Mutational analysis of a nanobody against a DUF6894 protein

The target was a DUF6894 domain-containing protein from Erythrobacteraceae.

Target sequence: MPDFRFFLERGNMRSREVSFDLPDLSVVGHVAKQFARQHAAREIGTGHLNLAQEVTVLDCTDAVVARYPLADFLCVE

Starting nanobody, numbered sequentially along the chain: QVQLQESGGGLVQAGGSLRLSCAASGSISNFNNLGWYRQAPGKEREFVAAIFSDGSTSYRDSVKGRFTISRDNAKNTVYLQMNSLKPEDTAVYYCAAMRFSIYSPDKYWGQGTQVTVSS

Here is the predicted structure of the unmutated complex.
């Protein structure tokens, strides 16, 4: 199964990469959503949440194949 | 529901150029991933280029410097300018769009347009 790497970034700041072996691009968005929400939950636990971050997804050739604003996975009222 | 329709494919000599268009039936301003993929006979569909909501772009290494993706939100259209075409660029090219939702991301595909590069 192809390997995809996920991380959060804002400008020059970026998180550790997390790898998932996924069947294809069709599931990448769903994994990115779960990855983003888990990260946001950890940030909130520290009293901070940076909504300007984006999830970036790399394929095995290091091409950015998807990018998702963290804020789009959350409803903040 | 958004429908995507590609156009601009055709037959071109090696070294030539083509411009692909992908017209959307609705607004593309709220899609955060717009891209082009291609599939040659007997091969899996592969990533070519993407443009993201922040305006940044990404390209497959083999097309960097030759292909340029762009978008026109007013016309609800995504473009792929392909220069310095090579026979290995021969494929059906597909437009793809992903819209975020707090419920699920939706991914839409066009029907494809054939690009054939002769040597």

All structures and outcomes described here were computed predictions, and none was measured.

1. P105N, in CDR3, left the binder's predicted hold on the target far tighter than that of the starting design. Pro105 had rested against His30 on a target helix. Asn105 kept that contact and added a hydrogen bond to the target's Lys33, which a proline side chain cannot make. The binder's Asn32 and Asn33 also settled against the target's Tyr68, and its Asp54 against the target's Glu54. The new hydrogen bond probably contributed to the gain, and this mutant became the working design.

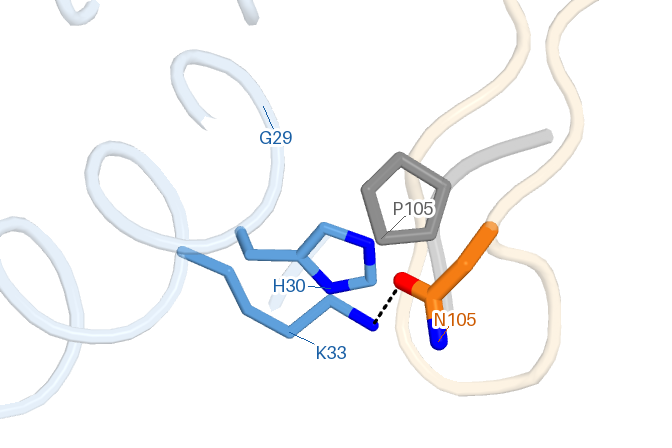
P105N, with the old side chain in gray, the new one in orange and the target's Gly29, His30 and Lys33 in blue. Here and below, any dashes link polar atoms that lie close in one sampled model; only those that persist from model to model count as bonds in the text.

2. The predicted outcome for S53L, in CDR2, was a loss relative to the working design. Ser53 had only grazed the target's Pro69, and Leu53 scarcely reached the target's Asp72. Meanwhile, the binder's Asn32 lost its hydrogen bond to Asp72. The larger, nonpolar side chain may have disturbed that bond while finding little to pack against, and it was discarded.

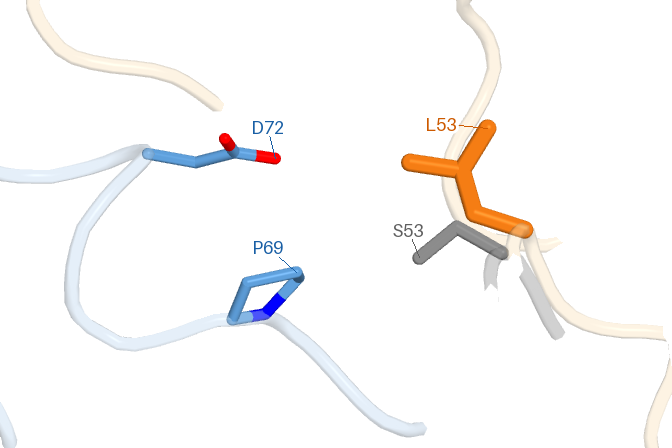
S53L, with the target's Pro69 and Asp72.

3. Given S101K/S104K, in CDR3, binding was expected to be essentially unaltered. Lys101 retained the backbone hydrogen bond to the target's Lys33 and formed a salt bridge with its Asp72, while Lys104, like the serine, only brushed Lys33. Exposed salt bridges often barely repay the cost of shedding water, which may have been the case here. Neither mutation was kept.

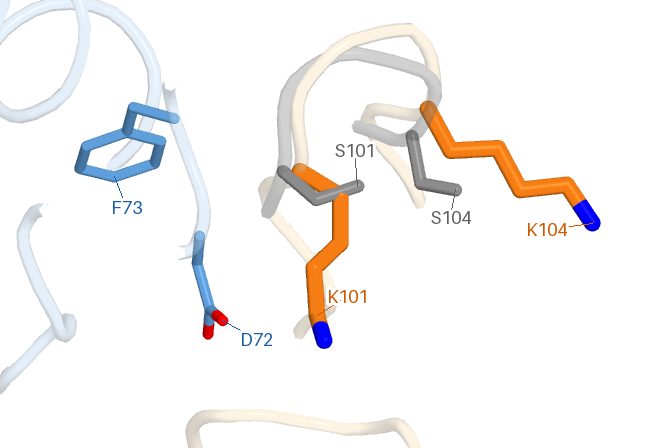
S101K/S104K, with the target's Asp72 and Phe73.

4. Adding D54W to CDR2 was predicted to make binding far weaker. Asp54 had lain against the target's Glu54, an unfavorable pairing of negative charges. Tryptophan removed the binder's charge there, but the mutant could not be placed reliably on the target and was dropped. The indole ring was perhaps too bulky for the site.

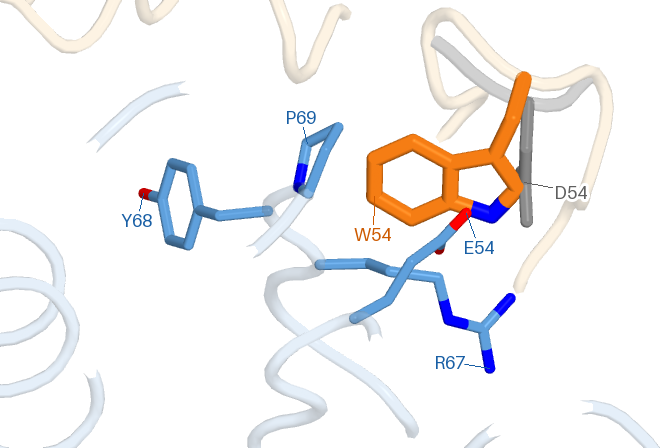
D54W laid onto the working design's pose, with the target's Glu54, Arg67, Tyr68 and Pro69.

5. F52Q/D54E, also in CDR2, registered as a large predicted regression from the working design. Phe52 had lain along the target from Val64 to Arg67, a largely extended stretch suited to a flat ring. The mutant had no dependable binding geometry and was set aside. Glutamine gave up the ring and glutamate carried the negative charge on a longer arm, so either could have been responsible.

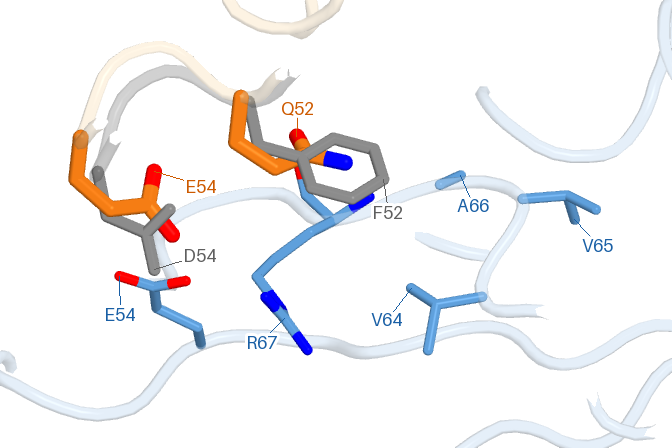
F52Q/D54E laid onto the working design's pose, with the target's Glu54 and Val64 to Arg67.

6. F100M/S101Y, in CDR3, left the modelled hold about as it was. Met100 touched the target's Gly29, His30, Tyr68 and Phe73 just as Phe100 had, suggesting that a flexible hydrophobic chain could stand in for the ring. Tyr101 preserved the backbone bond to the target's Lys33 and leaned on its Asp72. The working design was retained.

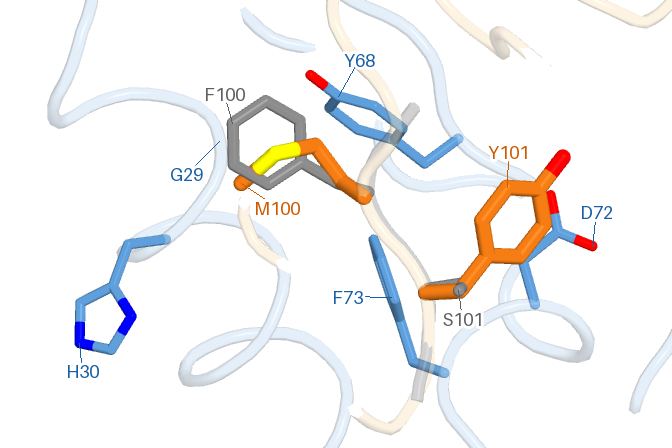
F100M/S101Y, with the target's Gly29, His30, Tyr68, Asp72 and Phe73.

7. For S101D/I102T, the computed outcome against the working design was a wash. Ile102 had packed against the target's Phe73, Leu74 and Cys75. Thr102 instead hydrogen-bonded to the target backbone from Asp72 to Leu74, while keeping the main-chain bond to Asp72. Asp101 still bonded to the target's Lys33 through its backbone and now touched Asp72. Polar contacts may have offset the lost packing, and the pair was not carried forward.

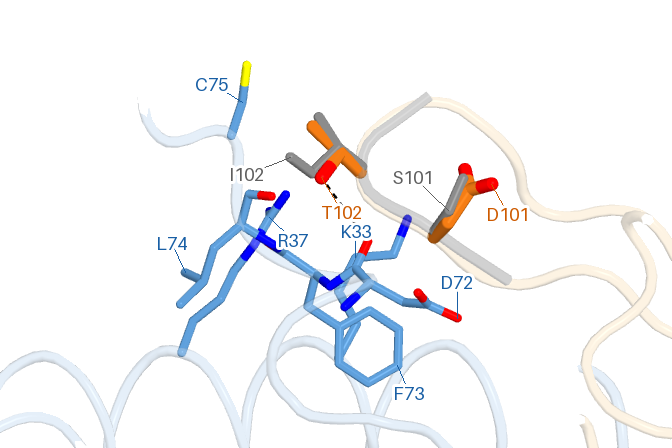
S101D/I102T, with the target's Lys33, Arg37 and Asp72 to Cys75.

8. With N33Y, in CDR1, the expected binding was greatly diminished. The binder's Asn33 had fitted against the target's Ala66 and Tyr68 and hydrogen-bonded to the backbone of Arg67 between them. A short amide suits such a strand edge, where tyrosine probably lacked room. No convincing complex emerged, and the mutation was rejected.

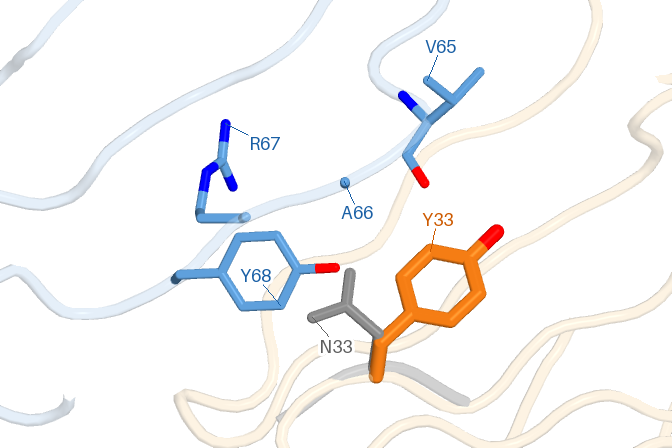
N33Y laid onto the working design's pose, with the target's Val65 to Tyr68.

9. Adding S104D to CDR3 made no appreciable difference to predicted binding. Ser104 had hardly reached the target's Lys33, whereas Asp104 bonded to it through the backbone, and the binder's Lys107 gained contact with the target's Leu25. The carboxylate formed no salt bridge, which may explain why its charge brought no benefit. Serine stayed.

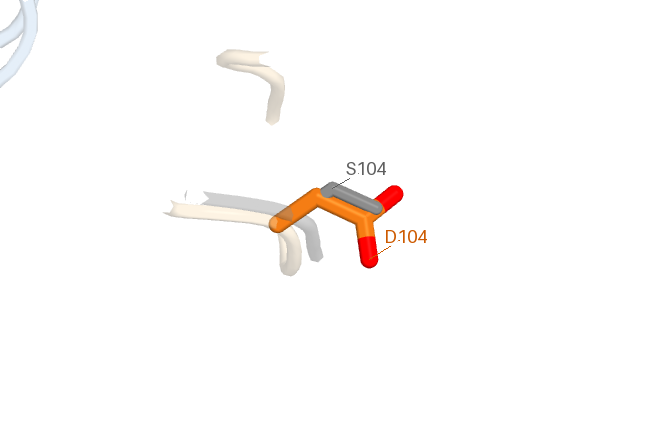
S104D, with no target residue close enough to be drawn.

10. N33R marked a severe predicted setback for the working design. Arginine replaced the compact CDR1 amide that had bonded to the backbone of the target's Arg67, and the binder's placement became uncertain. Although arginine is a good hydrogen-bond donor, its length, like the bulk of tyrosine, probably did not fit against the strand. Asn33 was kept in the binder.

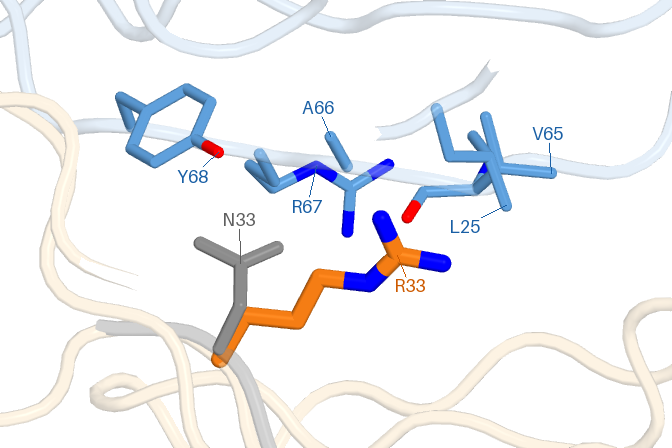
N33R laid onto the working design's pose, with the target's Leu25 and Val65 to Tyr68.

11. S56R/S58E, in CDR2, left the predicted hold far looser. Ser56 had hydrogen-bonded to the target's Arg67, while Ser58 had touched its Val64 and bonded to that residue's backbone. The mutant gave no trustworthy arrangement and was abandoned. Arg56 may have repelled Arg67, or Glu58 may have been too long for the backbone bond, but the two were not tested separately.

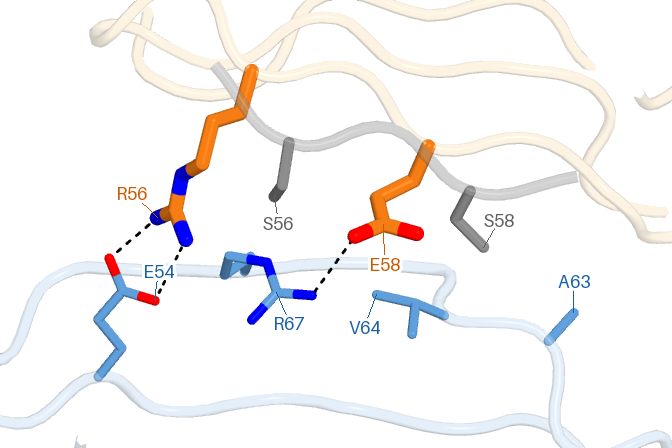
S56R/S58E, with the target's Glu54, Ala63, Val64 and Arg67.

12. The modelled outcome for N33A/I102S, spanning CDR1 and CDR3, was a heavy loss. Alanine removed the amide that had bonded to the target's strand, and serine removed the hydrophobic bulk that had met the target's Phe73, Leu74 and Cys75. With no reliable structure and both positions changed, the loss could not be assigned to either. The working design stood.

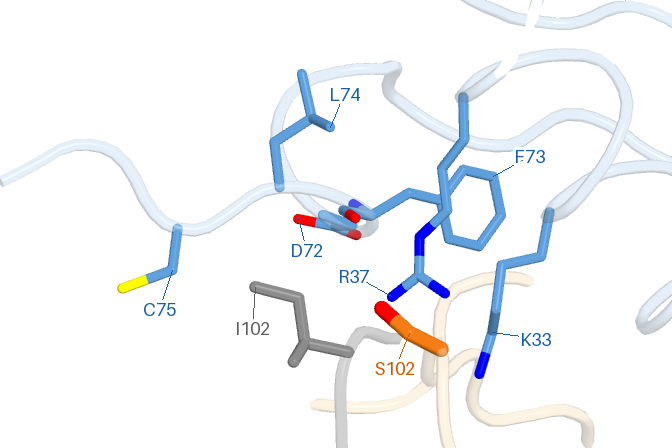
I102S laid onto the working design's pose, with the target's Lys33, Arg37 and Asp72 to Cys75.

13. Given N33D/S101T, binding was expected to be sharply reduced. The binder's Asp33 kept the asparagine's contacts and added a hydrogen bond to the target's Tyr68, and Thr101 kept the backbone bond to the target's Lys33. The binder's Ile102 and Asp54 slipped off the target's Phe73 and Glu54, respectively, but the contacts did not explain so large a drop. Because position 101 had tolerated other residues, the new charge at 33 was the likelier, though unproven, cause. Both mutations were dropped.

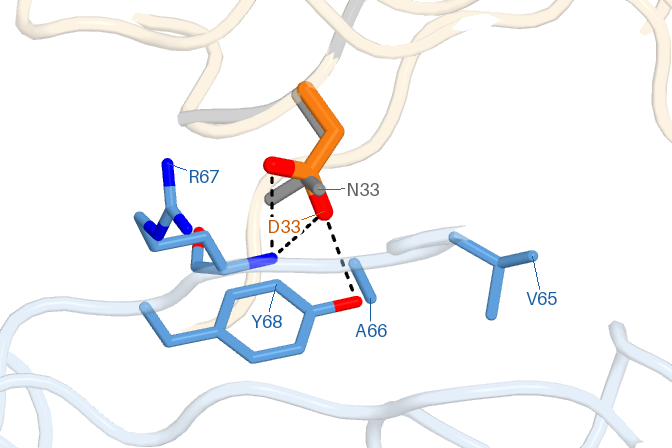
N33D, with the target's Val65 to Tyr68.

14. Adding D54S/I102A, in CDR2 and CDR3, was predicted to make binding tighter. Ser54 only skimmed the target's Glu54, ending the close approach of like charges without adding bulk. Ala102 kept the main-chain bond to the target's Asp72 and the contact with Leu74, but gave up Phe73 and Cys75, the latter now met by the binder's Tyr103. Relief of repulsion was a plausible explanation, although neither mutation was tested alone. Both entered the working design.

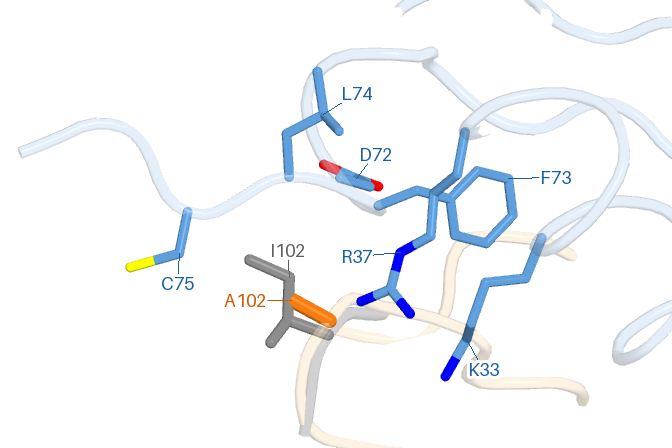
I102A, with the target's Lys33, Arg37 and Asp72 to Cys75.

15. K107L, in CDR3, counted as a predicted improvement on the new working design. Leu107 lay against the target's Leu25 and Ser26, as Lys107 had, and the binder's Ala102 gained contact with the target's Phe73. A nonpolar side chain probably suited Leu25 better than a charged one. The mutation was carried forward.

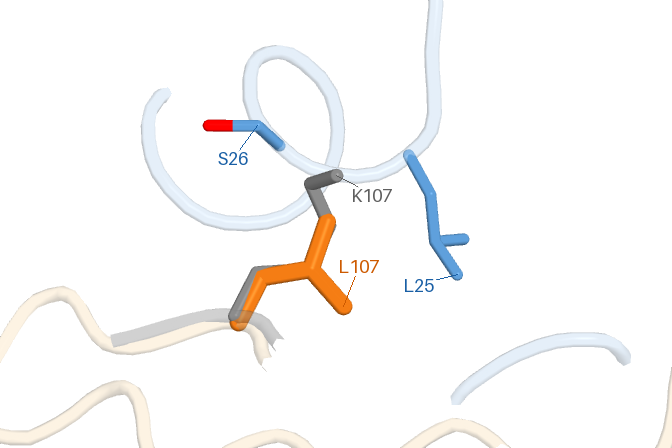
K107L, with the target's Leu25 and Ser26.

16. N105L left the computed hold much looser than that of the working design. Leu105 touched the target's Gly29 and His30 but lost the hydrogen bond to its Lys33. The binder's Asn32 and Asn33 also left the target's Tyr68, while Phe100 and Ala102 of the binder picked up other contacts. As with proline, packing alone seemed a poor substitute for the amide, and Asn105 was retained.

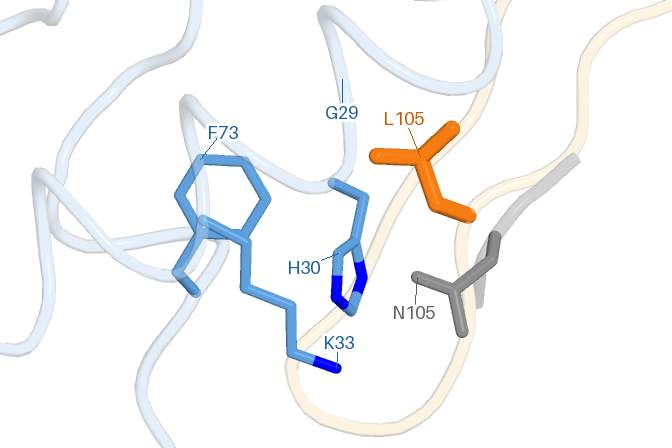
N105L, with the target's Gly29, His30, Lys33 and Phe73.

The best design overall carried D54S/I102A/P105N/K107L. Its interface was modelled with confidence, and it was predicted to bind far better than the starting nanobody.

Final sequence: QVQLQESGGGLVQAGGSLRLSCAASGSISNFNNLGWYRQAPGKEREFVAAIFSSGSTSYRDSVKGRFTISRDNAKNTVYLQMNSLKPEDTAVYYCAAMRFSAYSNDLYWGQGTQVTVSS

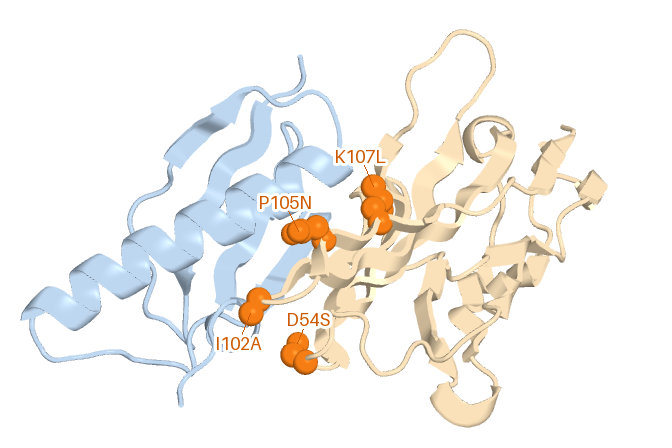
The final complex, with the target in pale blue, the binder in pale orange and the side chains that differ from the start as orange spheres.

Along the target's Val64 to Tyr68, the predictions favored a binder with Asn33 and Ser58 bonding to the backbone and Phe52 lying alongside. Every mutant that altered these residues fared far worse, although only position 33 was changed alone. Near the target's Glu54, they favored a small, neutral residue at binder position 54, at least together with Ala102.

On the target's helical surface, the predictions favored Asn105 to reach Lys33, leucine at 107 to cover Leu25, and a hydrophobic residue such as phenylalanine or methionine at 100. Binder positions 101, 102 and 104 bonded through their backbones and accepted varied side chains. The changes to avoid were replacing the asparagine at binder position 33 or 105, adding bulk at 53 or 54, and placing long, charged residues at 56 and 58 together.